Fitting a nanobody to a bacterial DUF3782 protein

The surface our nanobody covers on its target, a bacterial DUF3782 domain-containing protein, spans a stretch of helix, neighbouring strands and several loops. It mixes aromatic and aliphatic side chains with polar and charged ones.

The target: MATTSEDVWRLLAELATAQAELTAAQKETDKQLKETDLLLKEVSQQQKENAQQIKETDRQQKKTDKQLKELGQQIGGLGAKFGSFTEGLALPSMETILRQRFGMEVVSPSVRVSKNGQHLEIDVLAYTNGELNTAYIVEVKSHAREESITQLKSILQRFRRFFSEHKDKKLYGILAAVDLSPELREKILQEGLYVARIHDQVFELDIPDNFQPQPY

The starting nanobody: QVQLQESGGGLVAAGGSLRLSCAASGNSISRYGVGWYRQAPGKERELVASINGEGSTNYADSVKGRFTISRDNAKNTVYLAMASLKPEDTAVYYCAALRGGGAVPTKDGERFYDYWGQGTQVTVSS

Predicted complex (target, then binder):
């Protein structure tokens, strides 16, 4: 190979250019690593803040649960001392409706029955024998929801399995609620179930003129 | 909403018969339980007879065997056929309708009736 001074200087210039390009690429890589490190620190800080927020949310949830428990104890304590206005007036008013409006001879609150390891609970069971031969199942809810309809229908469908002595009775359902949306009221009525609402601290039937109850 | 109009009252001799009619307008009477009440002067209103949407009937003891309640849905009318009338049956007779059938109210169930007629006078002379 011919080695001239021009060839050496050209090669040295090319090497110097390549070294400059490598140095620039290394600086860009270092810059990206520093930016990545800053981002990792920000993510770590955000994770700490998120953990702190989770702890504060848990603390607030516990405080809310305690407040709800205390309120429930205060309401229960008032009920024990003075008789709950809802329980003291509302349950007797439901019995009056069952006896006087519907002609029921037997009214049994808090019915619990067990058969073959299965359980049925009924808030109020009312019935009469003889020619009318009819039963009513009442479920009382503080806040009625769509699940309340499903629960009452399930009780109605299971009733005869637990009470074979009533298997030939006409069977109707009443959903009695303290809090009930207008939309849910319409759904209950569409299922052929009676609706009872609280007015002046007693239950009253809340049904339209065209309501037709469905036997179950 | 249903409006009720009683008719068929009047003066009749003891042992006679009358048929009261309760004509409904504004809605089908078949949607309601219907009761006949009466009020004699100076007395509280009392249940005489009732019929629910399914046709089950109930009668006060004082009229059992003498009075018959019936329904004619084609004429939108409920009847009270009264036989063997006594002076004690003298009263204003009211028809009342109850939404959400299925049961017949007891004698203490007057307050549950939603709609009332104007009344018709029945007078039974001795």
């Amino acid at each position: 190979m011919a080695t001239t001074s021009e060839d050496v200087w050209r090669l040295l210039a090319e090497l110097a250019t390549a070294q400059a390009e490598l140095t620039a690429a290394q600086k860009e890589t270092d810059k990206q690593l520093k930016e990545t490190d800053l981002l990792l620190k920000e993510v770590s800080q955000q994770q700490k803040e998120n953990a702190q927020q989770i702890k504060e949310t848990d603390r607030q949830q516990k405080k809310t649960d305690k407040q709800l428990k205390e309120l429930g104890q205060q309401i229960g304590g008032l009920g024990a001392k003075f008789g709950s206005f809802t329980e003291g007036l509302a349950l007797p008013s439901m019995e009056t409706i069952l006896r006087q409006r519907f002609g029921m001879e037997v009214v049994s609150p808090s019915v619990r029955v067990s058969k073959n390891g299965q359980h049925l609970e009924i808030d109020v069971l009312a019935y009469t024998n003889g020619e009318l031969n009819t039963a009513y199942i009442v479920e009382v809810k503080s806040h009625a929801r769509e699940e309340s309809i499903t629960q009452l229908k399930s009780i109605l469908q299971r009733f005869r399995r637990f009470f074979s002595e009533h298997k030939d009775k006409k069977l109707y359902g009443i959903l009695a609620a303290v809090d009930l949306s207008p939309e849910l009221r319409e759904k209950i009525l569409q299922e052929g179930l009676y609706v009872a609402r609280i007015h002046d601290q007693v239950f009253e039937l809340d049904i339209p003129d065209n309501f037709q109850p469905q036997p179950y | 909403q249903v409006q009720l109009q009683e008719s068929g009252g009047g003066l009749v001799a003891a042992g006679g018969s009358l048929r009261l009619s309760c004509a409904a307008s504004g809605n089908s009477i078949s949607r309601y339980g219907v009761g006949w009440y009466r009020q004699a002067p100076g007395k509280e209103r009392e249940l005489v007879a009732s019929i629910n949407g399914e046709g089950s009937t109930n009668y006060a003891d004082s009229v059992k065997g003498r009075f018959t309640i019936s329904r004619d849905n084609a004429k939108n009318t409920v009847y009270l056929a009264m036989a063997s009338l006594k002076p004690e049956d003298t009263a204003v007779y009211y028809c009342a309708a109850l939404r959400g059938g299925g049961a017949v109210p007891t004698k203490d169930g007057e307050r549950f009736y939603d709609y009332w007629g104007q009344g018709t006078q029945v007078t039974v002379s001795s």

All structures here are modelled, and every verdict on binding is a prediction drawn from them, not a measurement. Numbering is sequential along each chain, with no antibody scheme. Mutations are always in the binder, and each variant is made from and compared with the reference, the best design so far.

Q: In CDR3, L98 rests against target R101, while V104 grazes target R101, F102 and G103. Do L to G at position 98 and V to N at position 104 together tend to improve or spoil binding?

A: They are predicted to spoil it badly. No reliable binding pose emerges, and we cannot assign the blame to either mutation.

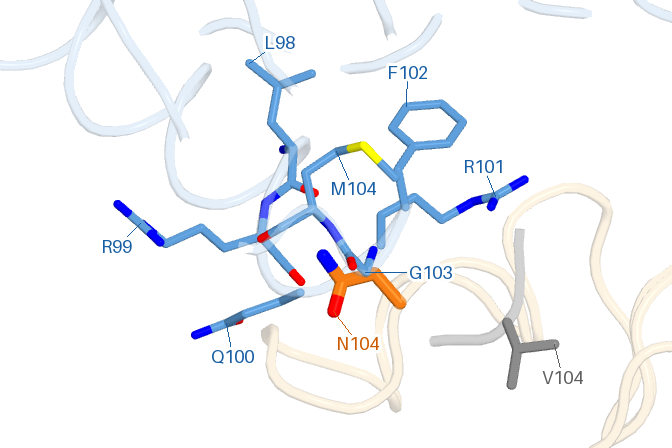
V to N at position 104, with the old side chain gray, the new one orange and target residues, including R101, F102 and G103, blue. The close-ups each come from a single predicted structure, whose polar contacts are dashed; the discussion ignores those that don't recur across predictions.

Q: G102 in CDR3 brushes target Y136 and Y194. Does G to N at position 102 render the binder less effective?

A: No, far more effective in the prediction, and this becomes the reference. The asparagine hydrogen-bonds to both tyrosines and packs against target Y172, Y194 and P213, although binder R99 loses its salt bridge to target D209. The amide probably helps by giving the tyrosine hydroxyls a partner where glycine has no side chain to offer.

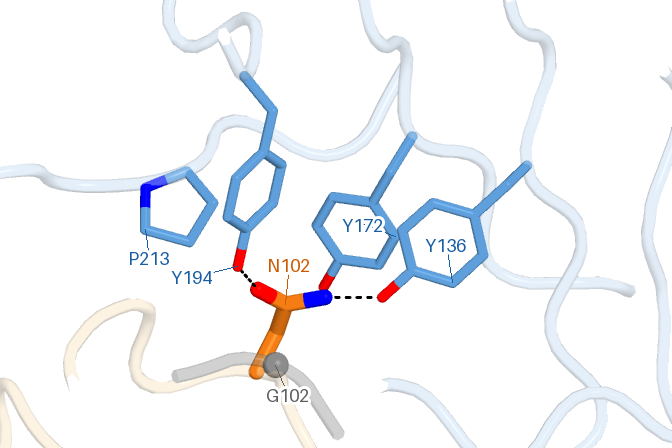
G to N at position 102, with target Y136, Y172, Y194 and P213.

Q: Binder L98 leans on target R101. Does L to A at position 98 make a weaker binder?

A: Yes, much weaker by prediction, with no convincing pose. Alanine, like glycine, is probably too short to support the arginine's hydrocarbon stem or brace CDR3.

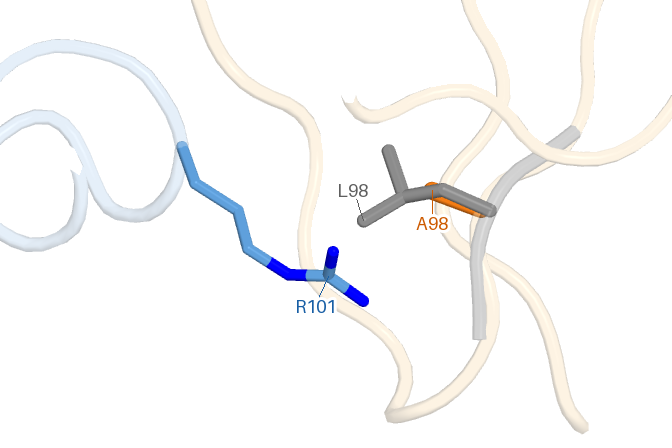
L to A at position 98, with target R101.

Q: Binder R111 only skims target T96 and Q100. Can you tell me whether R to K at position 111 improves or spoils binding?

A: It seems to do neither in the model, so the reference stays. Lysine keeps both the charge and the glancing contacts.

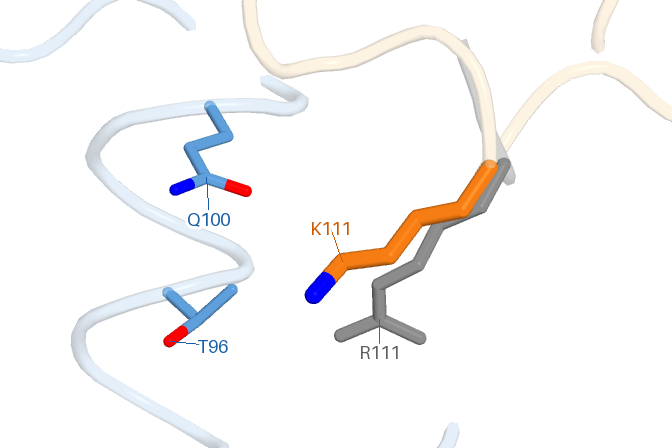
R to K at position 111, with target T96 and Q100.

Q: Binder N102 hydrogen-bonds to target Y136 and Y194, and binder T106 pairs backbone to backbone with target Q100. Do N to F at position 102 and T to S at position 106 render the binder less effective?

A: Yes, predicted binding is far poorer, and no dependable pose is found. Phenylalanine cannot make the amide's hydrogen bonds, but the serine may contribute too.

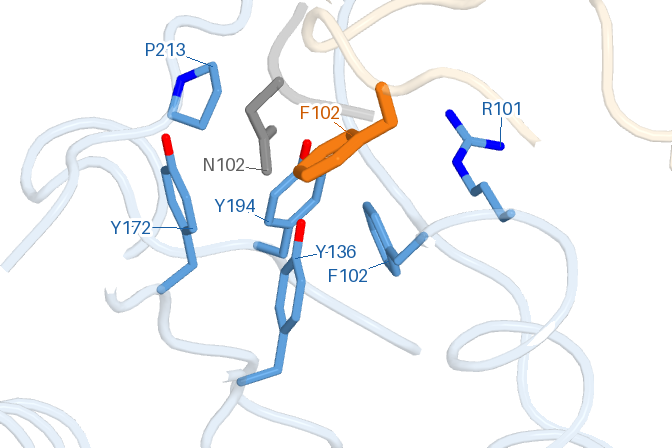
N to F at position 102, with target Y136, Y172, Y194 and P213.

Q: Consider binder N102 alone, bonded to those same tyrosines. Does N to W at position 102 weaken binding?

A: Yes, greatly, the model suggests, and it cannot place the binder with confidence. The large indole probably does not fit where a small amide does.

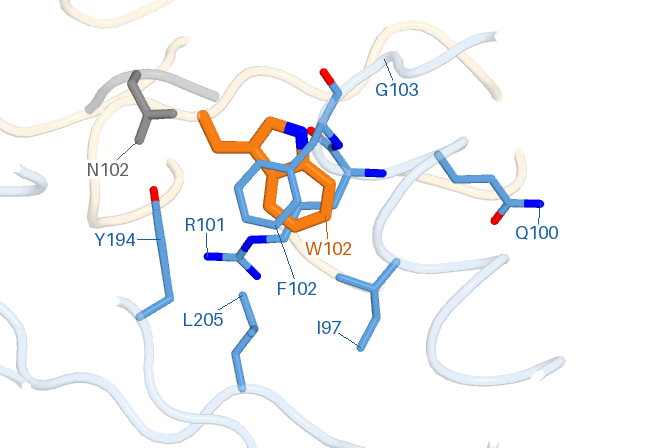
N to W at position 102, with target R101, F102, Y194 and L205.

Q: A103 in CDR3 sits against target F102. Does A to M at position 103 tend to improve or spoil binding?

A: It is expected to spoil it severely. With no credible pose to inspect, we can only infer that there is room for a methyl group and not for a long side chain.

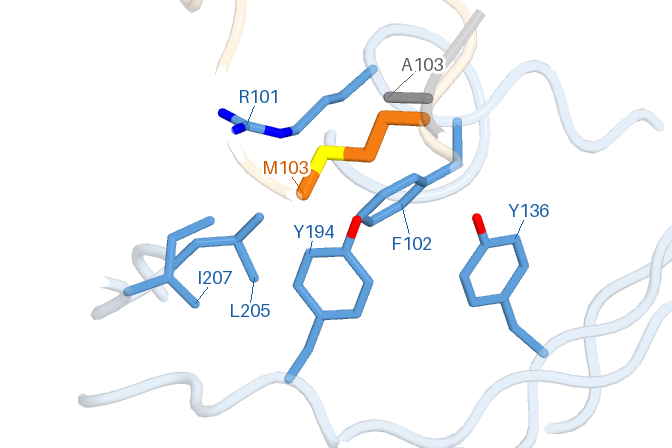
A to M at position 103, with target F102, Y194, L205 and I207.

Q: F112 in CDR3 lies against I97, Q100 and R101 of the target helix. Does F to L at position 112 render the binder less effective?

A: Yes, far less effective as computed, and its pose is uncertain. Leucine is also hydrophobic, but probably cannot cover the helix as the broad ring does.

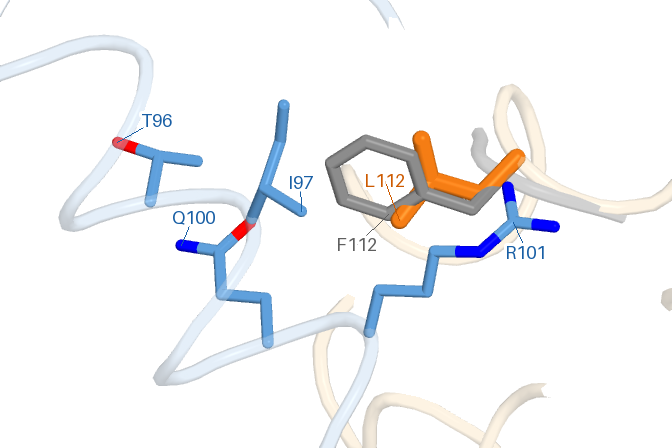
F to L at position 112, with target T96, I97, Q100 and R101.

Q: Binder T106 shares a backbone hydrogen bond with target Q100. Does T to P at position 106 make a weaker binder?

A: Yes, a much weaker one is predicted, without a settled pose. Proline lacks a backbone NH and restricts the chain's shape, and either could disrupt that pairing.

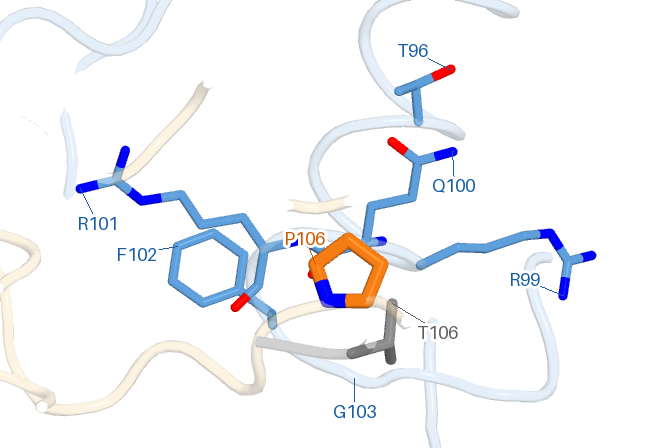
T to P at position 106, with target Q100 and its neighbours.

Q: Over in CDR2, S56 hydrogen-bonds to target K170. Would you say S to Y at position 56 improves or spoils binding?

A: It improves predicted binding, and this variant becomes the reference. Tyrosine gives up the hydrogen bond and settles against target E131 and L132. In CDR3, V104 gains a backbone hydrogen bond with target R101 and packing against target L132. These gains plausibly outweigh two costs: binder P105 loses its packing with target R101, and binder R99 comes close to that like-charged arginine.

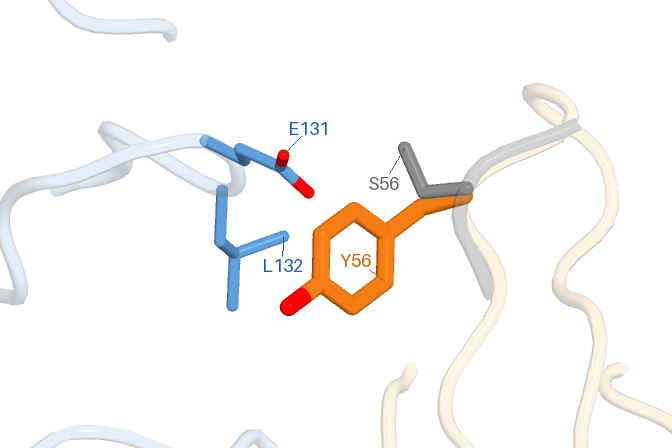
S to Y at position 56, with target E131 and L132.

Q: In CDR1, Y32 packs against and hydrogen-bonds to target D209, while G33 has no lasting target contact. Do Y to F at position 32 and G to A at position 33 render the binder less effective?

A: No, more effective by prediction, and both join the reference. The ring still meets target D209 without the hydrogen bond, and A33 makes no consistent contact. Binder R99 regains its salt bridge to target D209, moves clear of the charge on target R101 and loses a hydrogen bond to the backbone of target I207. Better charge pairing may explain the gain, but neither mutation can take sole credit.

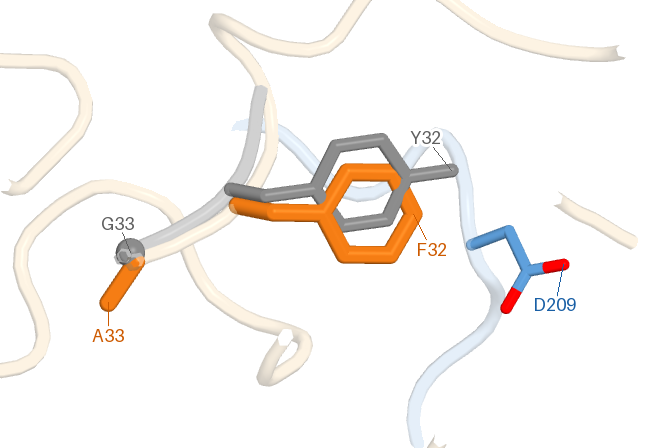
Y to F at position 32 and G to A at position 33, with target D209.

Q: Binder N102 still bonds to target Y136 and Y194 and packs against target Y172, Y194 and P213. Does N to L at position 102 make a weaker binder?

A: Yes, far weaker in the model. Leucine keeps the packing with target Y172 and P213 but loses both hydrogen bonds. New ones, from binder R99 to the target I207 backbone and from the binder G100 backbone to target Y194, do not compensate. Since leucine is close to asparagine in size, polarity seems to be what this site rewards.

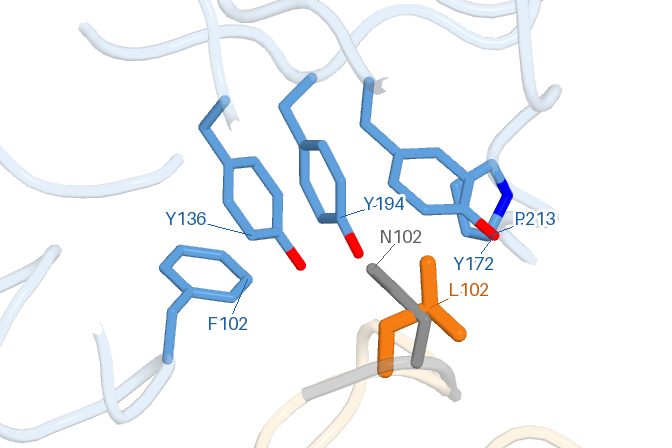
N to L at position 102, with target Y136, Y172, Y194 and P213.

Q: In the present reference, binder R111 still grazes target T96 and Q100. Does R to K at position 111 improve or spoil binding here?

A: Neither, as far as the prediction shows, and it is not kept. Lysine touches the same residues just as lightly.

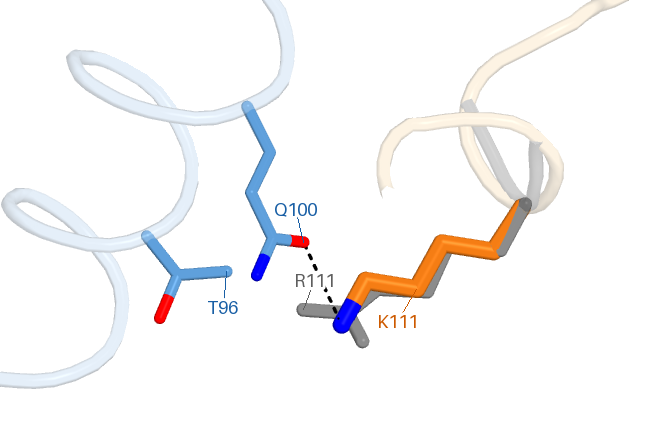
R to K at position 111, beside target T96 and Q100.

Q: Now reverse the charge beside target T96 and Q100. Does R to E at position 111 render the binder less effective?

A: No, it is modelled as about equally effective, and the reference stands. Glutamate makes the same faint contacts, suggesting that charge matters little at this edge.

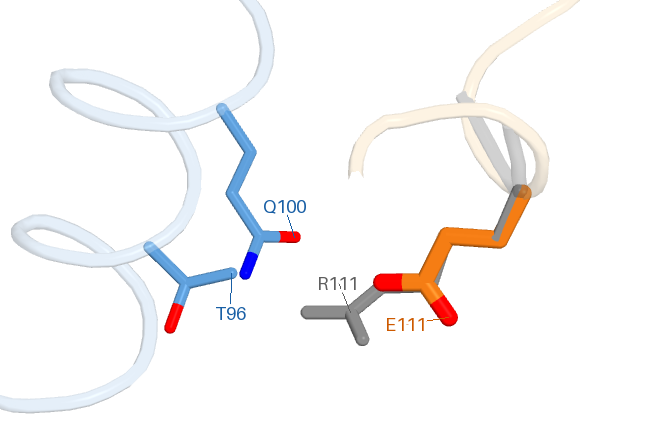
R to E at position 111, with target T96 and Q100.

Q: Binder V104 makes backbone hydrogen bonds with target R101 and G103 and rests on target L132, while binder R111 skims target T96 and Q100. Do V to P at position 104 and R to M at position 111 weaken binding?

A: Yes, predicted binding falls sharply. Proline loses both bonds and only brushes target R101, F102 and L132, while methionine grazes target Q100. Binder Q1 also loses its hydrogen bond to target D209. Given the tolerance at position 111, proline is the likelier cause, though it is not tested alone.

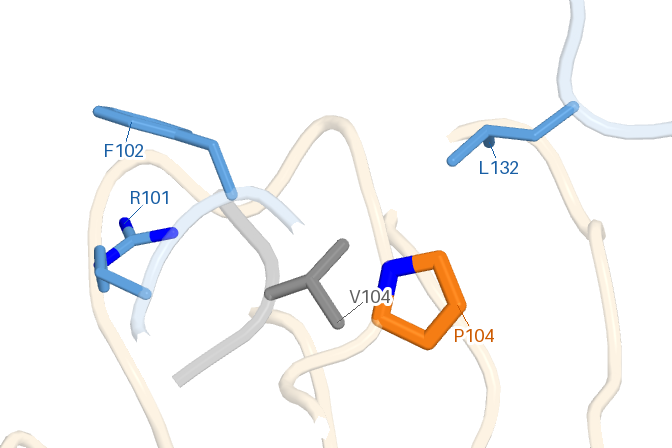
V to P at position 104, with target R101, F102 and L132.

Q: Binder F112 now covers target T96, I97, Q100 and R101. Does F to L at position 112 tend to improve or spoil binding in this setting?

A: It is predicted to spoil it, though less severely than before. Leucine holds on to target Q100 and R101 but loses T96 and I97, which supports the idea that the ring's reach matters.

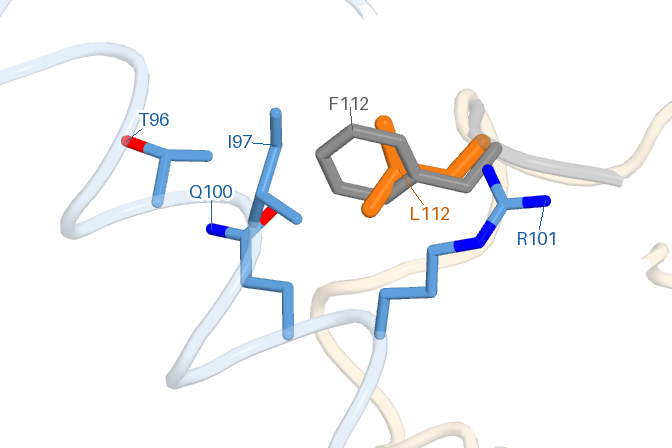
F to L at position 112, beside target T96, I97, Q100 and R101.

The best design overall carries Y to F at position 32, G to A at position 33, S to Y at position 56 and G to N at position 102. Its interface is modelled with confidence, and it is predicted to bind far better than the starting nanobody.

Its sequence: QVQLQESGGGLVAAGGSLRLSCAASGNSISRFAVGWYRQAPGKERELVASINGEGYTNYADSVKGRFTISRDNAKNTVYLAMASLKPEDTAVYYCAALRGGNAVPTKDGERFYDYWGQGTQVTVSS

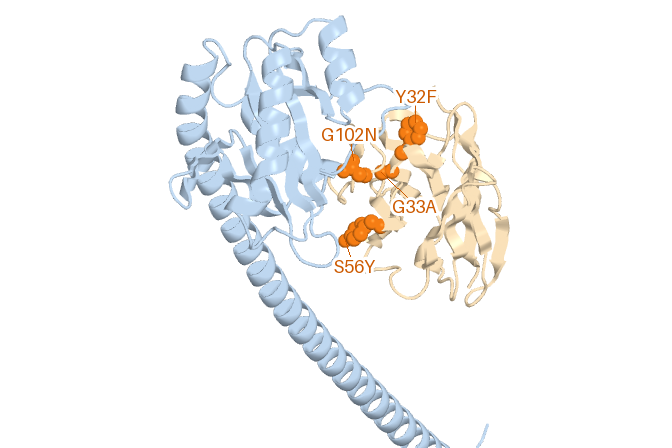
The whole final complex, with the target pale blue, the binder pale orange and side chains that differ from the start as orange spheres.

So what does this target want? The predictions favor an interface carried mainly by CDR3, with a small polar amide at position 102 among the target's tyrosines. Along the target helix they favor leucine at binder position 98, a tiny side chain at 103 and an aromatic ring at 112, with backbones free to hydrogen-bond at 104 and 106.

Around that core, they favor tyrosine at binder position 56 against target E131 and L132, and binder F32 and A33 as a pair. The final model also matches binder E54, R99 and D114 with the opposite charges of target K170, D209 and R101, respectively, though no variant mutates those positions.

Binder position 111 appears to accept either charge. The predictions argue against shrinking 98 or 112, lengthening 103, putting a hydrophobic or bulky residue at 102, and placing proline at 106 or, probably, 104.